Scientist: The target is an NAD(P)-binding domain-containing protein from Thermus scotoductus: MLGLIGLGRMGLSMAKRWRARSLPVVGYDPDLEAQARARKEGIRVASSLADLAGQLTSPKTFWLMVPAGAVDSVLEGLAPYLSPEDLVVDGGNSFYRESQRRGEALAQKGVGFVDVGVSGFPG

The starting binder is a nanobody, numbered sequentially along its chain: QVQLVESGGGLVQAEGSLRLSCLVSGDTSGILIKGWYRQAPGKQREFVARIQTDGFIKYADSVRGRFTISKDNSKKTLYLQMGSLQPEDTAVYYCRLIGIGRYWGQGTQVTVSS

The two are predicted to dock like this:
């Protein structure tokens, strides 16, 4: 079970590709219209970050499909739910030095951070 | 299925060197992190080193400067070059892949004699 945060056009497209490959995914987006669109496409959507984390089996994987400017806010919201061996993947267009900083901060908690950009693992 | 086979372990004198290899087979398209862990007798398994698809490499403080992780994608092999080995490095060393799936190897024994 994978967590997908960000259900805009790219995130929704990736969730549909993963579902087509029988990879279980739960999505989340604070935008209620994005949630509604994803549910209409048959994507399972959590009501909050807490709900998302509660639906994932440990070790957890959170795949971020959010604008680069939102990554730190999402990481801050995820912090209470991150445990050693969890993985956060930045699938957006983050700058390299920001990805380095985020990775070092999470590593102190035993949490992995990987920046895959637009060419990472799209569905 | 992904399979990991470690090799290169053995007995070595203190201050010696070994190179561990991990041969990876199967579909690795969803793998983001390749790394090494170790477990000494009576201890919990601990992180040693990893290399990520975004280019970042991380080491445990206890091995920084002595160990080097590398990979050869054409041979589907992950390496751990271990130098300046000490008796405290004695452990079973495990290859680890992490991404959409998560995988462990069966381990290779490294024993460092004083």
């Amino acid at each position: 079970m994978l967590g997908l945060i960000g259900l805009g056009r790219m995130g929704l497209s990736m969730a549909k590709r993963w579902r087509a490959r029988s990879l279980p995914v739960v999505g989340y987006d604070p935008d209620l219209e994005a949630q509604a669109r994803a549910r209409k496409e048959g994507i399972r959507v959590a009501s909050s970050l807490a709900d998302l984390a509660g639906q994932l089996t440990s070790p957890k994987t959170f795949w971020l499909m959010v604008p680069a400017g939102a990554v730190d806010s999402v990481l801050e919201g995820l912090a209470p739910y991150l445990s050693p061996e969890d993985l956060v993947v930045d699938g957006g267009n983050s700058f390299y030095r920001e990805s380095q900083r985020r990775g070092e901060a999470l590593a102190q908690k035993g949490v992995g951070f990987v920046d895959v950009g637009v060419s990472g693992f799209p569905g | 299925q992904v399979q990991l086979v470690e090799s290169g372990g053995g007995l070595v004198q203190a201050e010696g060197s070994l190179r561990l290899s991990c041969l990876v087979s199967g579909d690795t398209s969803g793998i983001l992190i390749k790394g090494w862990y170790r477990q000494a007798p009576g201890k919990q398994r601990e992180f040693v080193a990893r290399i990520q698809t975004d280019g970042f490499i991380k080491y445990a403080d206890s091995v920084r400067g002595r160990f080097t992780i590398s990979k050869d994608n054409s041979k589907k092999t992950l390496y751990l070059q271990m130098g300046s080995l000490q008796p405290e490095d004695t452990a079973v060393y495990y290859c680890r892949l992490i991404g959409i799936g998560r995988y462990w190897g069966q381990g290779t024994q490294v024993t460092v004699s004083s």

Colleague: All the structures and binding effects here come from computation rather than measurement.

Scientist: What happens with L32S in CDR1 and F56N in CDR2?

Colleague: That variant ranks far worse, so the starting design remains the parent. Binder Leu32 lies against target Trp63, Val89, Val114 and Val116, and binder Phe56 against target Ser99 and Gln100. With small polar side chains at both positions, no reliable binding arrangement emerges. Lost hydrophobic packing is a likely cause, though either replacement could be responsible.

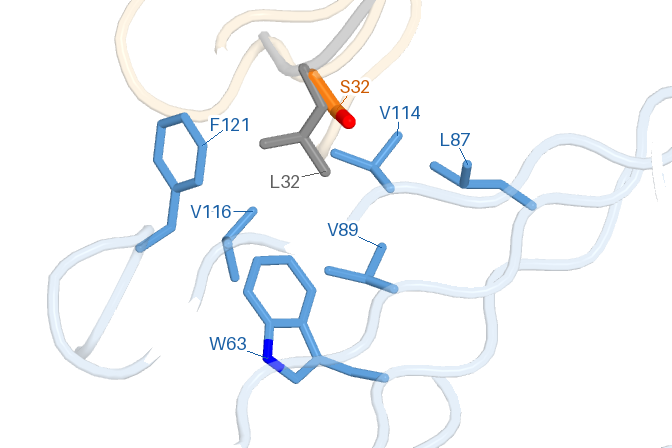
L32S is overlaid on the parent's pose, with the old side chain gray, the new one orange, and target residues including Trp63, Val89, Val114 and Val116 blue. Each close-up shows one of several predicted models, with close polar atoms joined by dashes; a bond that most other predictions lack is treated as absent in the text.

Scientist: How about K58Y in CDR2 with G101S in CDR3?

Colleague: The pair is expected to help, and both replacements enter the parent. Binder Lys58 has no lasting contact, whereas Tyr58 rests on Gly103, Glu104 and Ala107 of a target helix. Glycine and alanine plausibly leave room for a flat ring. Binder position 101 makes no consistent contact either way, but an indirect contribution remains possible.

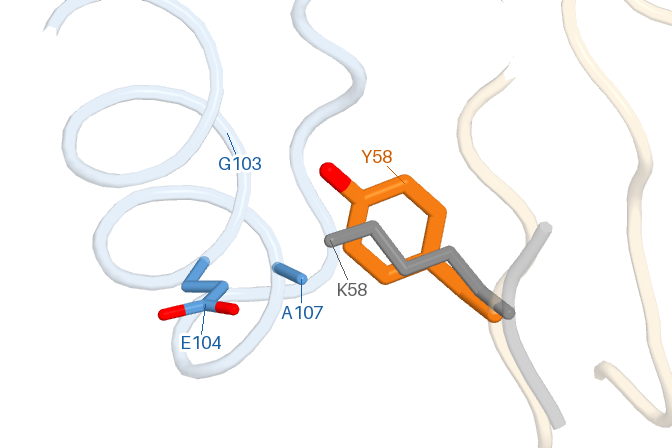
K58Y is shown beside target Gly103, Glu104 and Ala107.

Scientist: And F56I together with R102Y in CDR3?

Colleague: They are predicted to be very damaging. In the parent, Phe56 covers target Tyr96, Ser99 and Gln100. Binder Arg102 leans on target Pro59 and hydrogen-bonds to Thr61 and the backbones of Lys60 and Glu85. The variant cannot be placed with confidence. Tyrosine probably cannot reproduce arginine's spread of hydrogen bonds, although losing the ring at 56 may also matter.

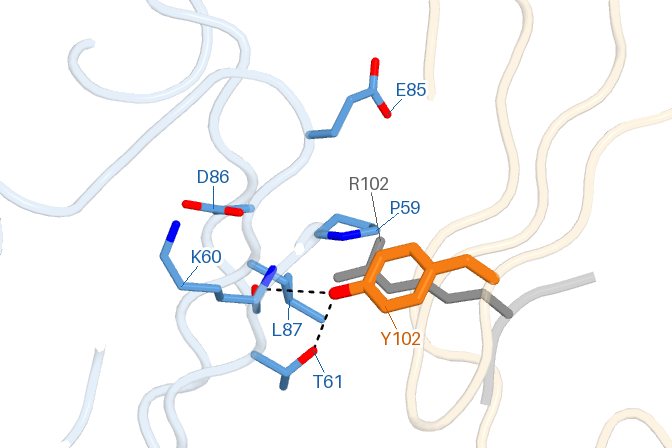
R102Y appears with target residues including Pro59, Lys60, Thr61 and Glu85.

Scientist: What do D54F and F56L, both in CDR2, do?

Colleague: They rank far worse, leaving no dependable model of the complex. Binder Asp54 sits against Val114 and Asp115 in a target strand and hydrogen-bonds to the latter's backbone. Phenylalanine is bulkier and its side chain cannot form that bond, while leucine at 56 lacks a flat face for the helix. Both could contribute.

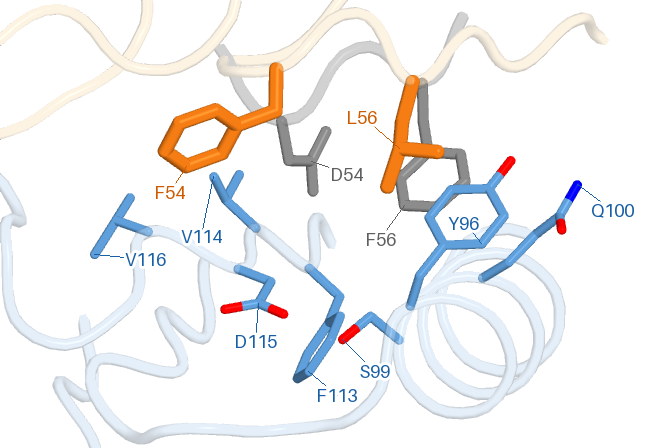
D54F and F56L are drawn with target residues including Tyr96, Gln100, Val114 and Asp115.

Scientist: What about T53I, also in CDR2?

Colleague: It is expected to hurt. Binder Thr53 only grazes target Val114, and isoleucine merely brushes Val114 and Val116. Meanwhile, binder Ile100 loses its contact with target Leu2. The larger side chain may shift the binder while gaining little packing of its own.

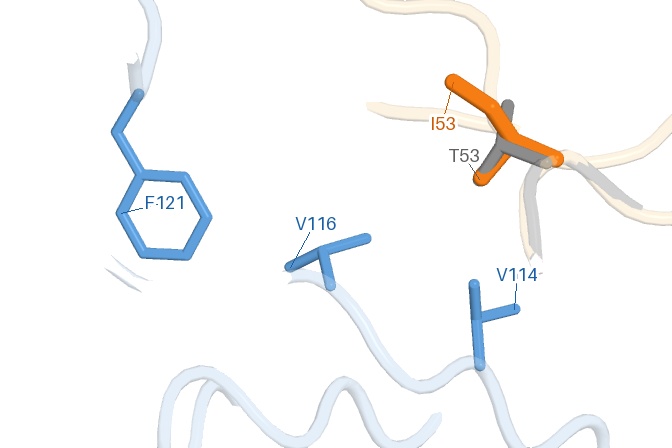
T53I is shown near target Val114, Val116 and Phe121.

Scientist: How does G55K fare in the same loop?

Colleague: It ranks far worse, and the binder's placement becomes uncertain. Binder Gly55 has no persistent target contact, so lost contacts do not explain this. Perhaps the loop needs a backbone shape that glycine adopts easily, or lacks room for lysine.

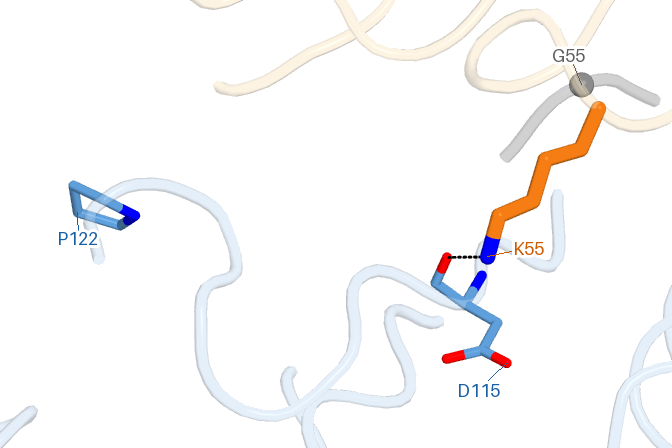
G55K appears alongside target Asp115 and Pro122.

Scientist: Staying in CDR2, what is the effect of Q52M?

Colleague: It is predicted to be severely damaging. Binder Gln52 hydrogen-bonds to the backbone of target Phe113 and lies against Val114. Methionine is similar in size but cannot donate a side-chain hydrogen bond, and the variant finds no convincing fit. That suggests the amide helps align CDR2 with the target strand.

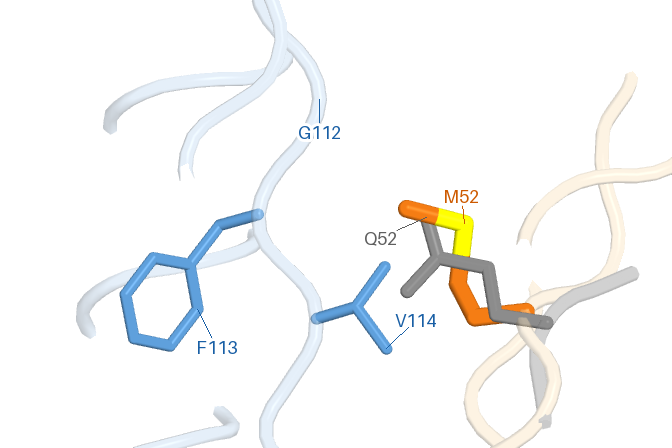
Q52M is drawn with target Gly112, Phe113 and Val114.

Scientist: And F56Y alone?

Colleague: That variant ranks far worse. Binder Tyr56 keeps phenylalanine's contacts with target Tyr96, Ser99 and Gln100, and adds a hydrogen bond to the Tyr96 backbone. The contacts do not account for the drop. The hydroxyl might be costly to bury, so an extra hydrogen bond need not be a gain.

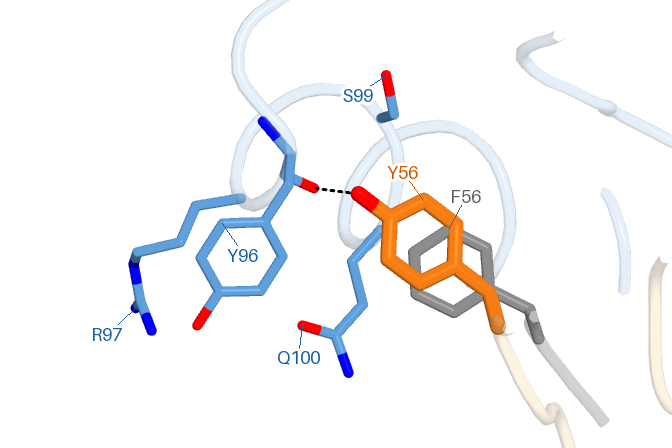
F56Y is shown with target Tyr96, Arg97, Ser99 and Gln100.

Scientist: What comes of Y58R combined with I100V in CDR3?

Colleague: The combination is predicted to be tolerated, ranking about level with the parent, which stays. Binder Arg58 retains target Ala107 but gives up Gly103 and Glu104. Binder Val100 keeps target Leu2 and trades Leu23 for Phe121, so its surroundings remain hydrophobic. The effects may each be small, or they may cancel.

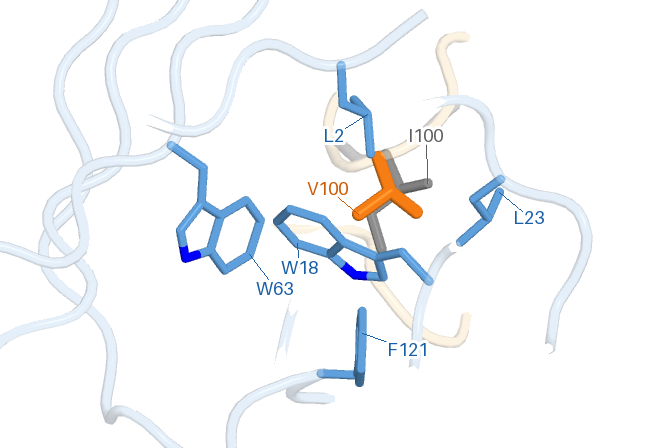
I100V appears among target Leu2, Trp18, Leu23, Trp63 and Phe121.

Scientist: How about D54L with I100W?

Colleague: They are expected to hurt greatly, and no trustworthy pose results. Leucine cannot make binder Asp54's hydrogen bond to the target Asp115 backbone. Tryptophan may also be too large for the space that binder Ile100 occupies beside target Leu2 and Leu23. This variant cannot separate those explanations.

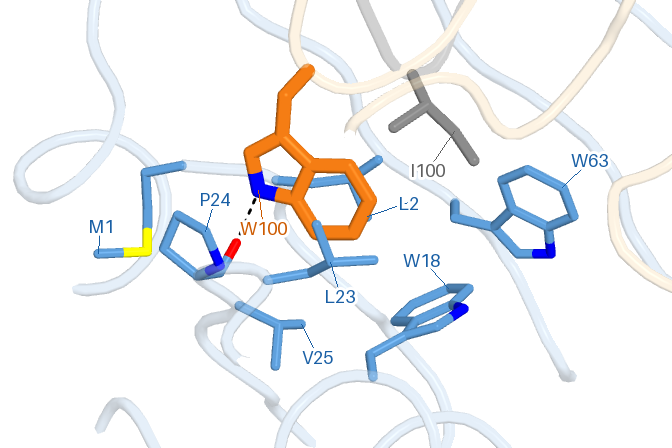
I100W is drawn with target residues including Leu2, Trp18, Leu23 and Trp63.

Scientist: What does I33Y do in CDR1?

Colleague: It ranks far worse. Binder Ile33 contacts target Val114, whereas tyrosine meets target Leu87 instead, and binder Ile100 comes away from target Leu2. The ring may be too bulky to sit against these strands without disturbing nearby packing.

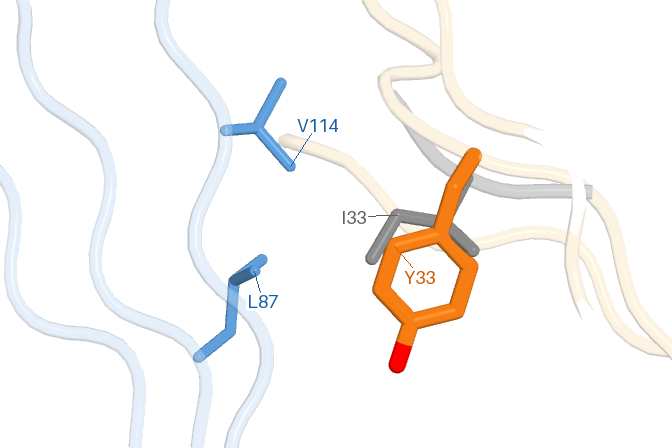
I33Y is shown beside target Leu87 and Val114.

Scientist: And F56N by itself?

Colleague: It is predicted to be damaging. Where binder Phe56 covers target Tyr96, Ser99 and Gln100, asparagine only skims Tyr96 and Gln100, probably offering too little surface. The drop is smaller than when it accompanies L32S, hinting that serine carries its own cost, although the parents differ.

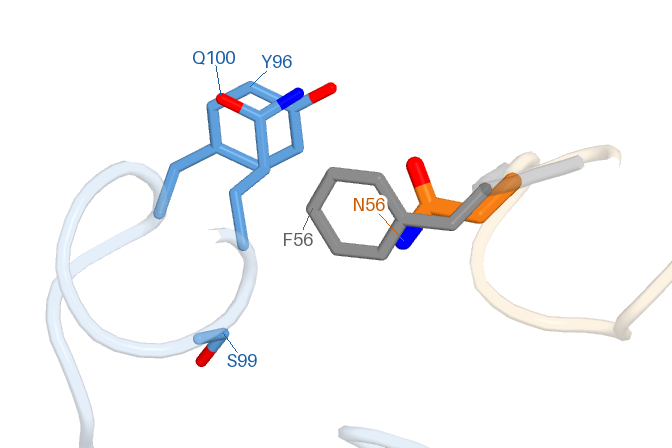
F56N appears with target Tyr96, Ser99 and Gln100.

Scientist: What happens with I33V and I100L?

Colleague: This variant ranks better and becomes the parent. Binder Ile100 contacts target Leu2 and Leu23, while Leu100 reaches target Trp18, Leu23, Trp63 and Phe121. Leucine branches farther from the backbone, which may suit this aromatic patch. At binder position 33, packing against target Val114 gives way to light contact with Leu87 and Val114. Neither replacement can take sole credit.

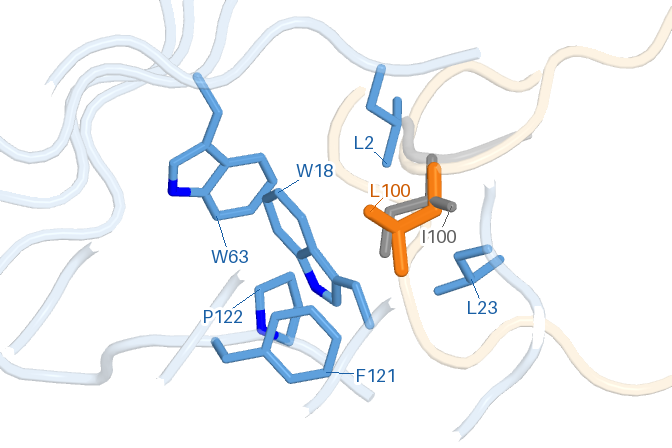
I100L is drawn among target residues including Trp18, Leu23, Trp63 and Phe121.

Scientist: From that parent, how do D54N and L100I fare?

Colleague: They are expected to hurt badly. Binder Asn54 still hydrogen-bonds to target Asp115, but the backbone bond and the packing against Val114 and Asp115 are gone. Binder Ile100 touches target Leu2, Leu23 and Pro122, giving up Trp18, Trp63 and Phe121. Both the strand and the aromatic patch thus appear less well engaged.

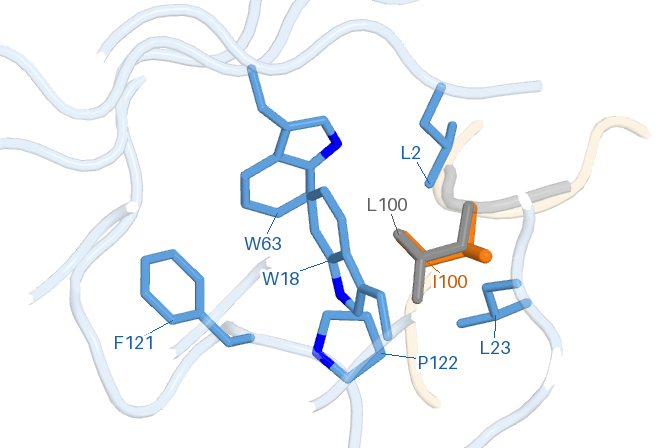
L100I is shown with target Leu2, Trp18, Leu23, Trp63, Phe121 and Pro122.

Scientist: What if D54N comes with F56L?

Colleague: That ranks worse than the parent. Binder Asn54 again bonds to target Asp115 without aspartate's backbone bond or packing. Binder Leu56 keeps target Tyr96 and Gln100 but loses Ser99, and binder Leu100 loses target Phe121. Every variant replacing Asp54 falls behind, which suggests it matters, but each also carries another replacement.

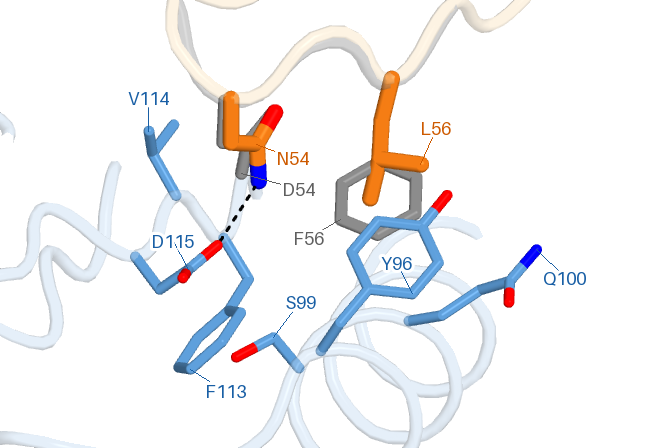
D54N and F56L appear with target residues including Tyr96, Ser99, Gln100 and Asp115.

Scientist: What about L32V in CDR1?

Colleague: It is predicted to be advantageous and is carried forward. In the parent, Leu32 touches target Trp63, Val89, Val116 and Pro122, whereas valine settles against Val114 and Val116. Binder Leu100 also loses target Phe121, so the contacts offer no simple explanation. A shorter side chain that stays hydrophobic may fit the strand more comfortably.

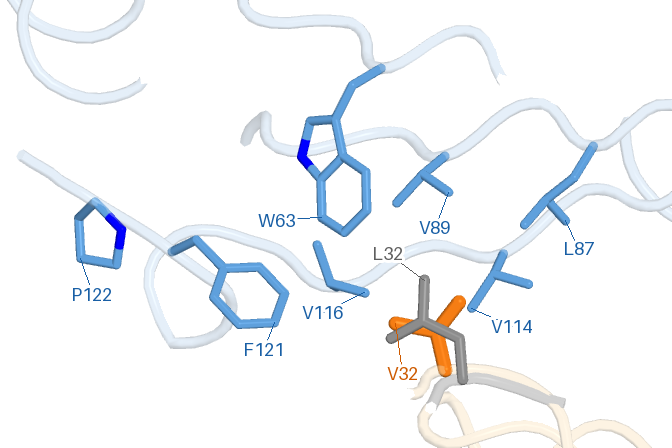
L32V is drawn with target residues including Trp63, Val89, Val114 and Val116.

Scientist: Which design is best overall?

Colleague: The one carrying L32V, I33V, K58Y, I100L and G101S ranks far better than the start, and its interface is predicted with confidence: QVQLVESGGGLVQAEGSLRLSCLVSGDTSGIVVKGWYRQAPGKQREFVARIQTDGFIYYADSVRGRFTISKDNSKKTLYLQMGSLQPEDTAVYYCRLIGLSRYWGQGTQVTVSS

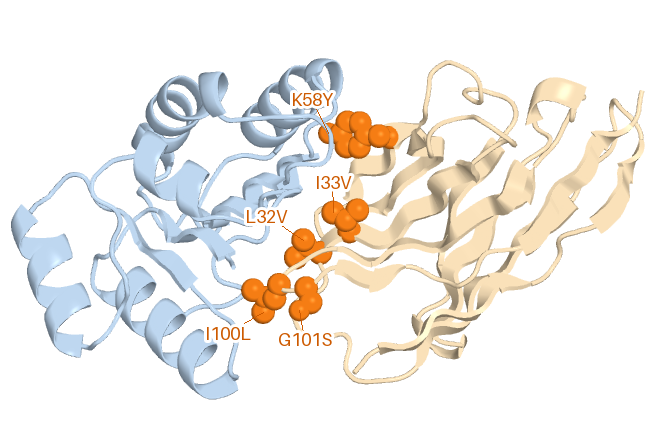
The whole final complex is shown with the target pale blue, the binder pale orange, and side chains that differ from the start as orange spheres.

Scientist: So what does this target want from a binder?

Colleague: The predictions favor modestly sized hydrophobic side chains against its nonpolar surface: binder Val32 on target Val114 and Val116, and binder Leu100, introduced together with Val33, on target Leu2, Trp18, Leu23 and Trp63. Along the target helix spanning Tyr96 to Ala107, they favor phenylalanine at binder position 56 and tyrosine at 58, although Arg58 is tolerated alongside Val100.

They also favor keeping the polar side chains that reach the target's backbone: binder Gln52 to target Phe113, binder Asp54 to target Asp115, and binder Arg102 to target Lys60 and Glu85. Of these, only Gln52 is tested alone. The binder's framework Tyr37 also hydrogen-bonds to target Glu85, but is never varied.

In the binder, the predictions argue against a bulky ring at 33, isoleucine at 53, lysine in place of Gly55, and replacing Phe56, even with tyrosine. Serine at 32 and tryptophan at 100 also look risky, though that evidence comes only from paired replacements.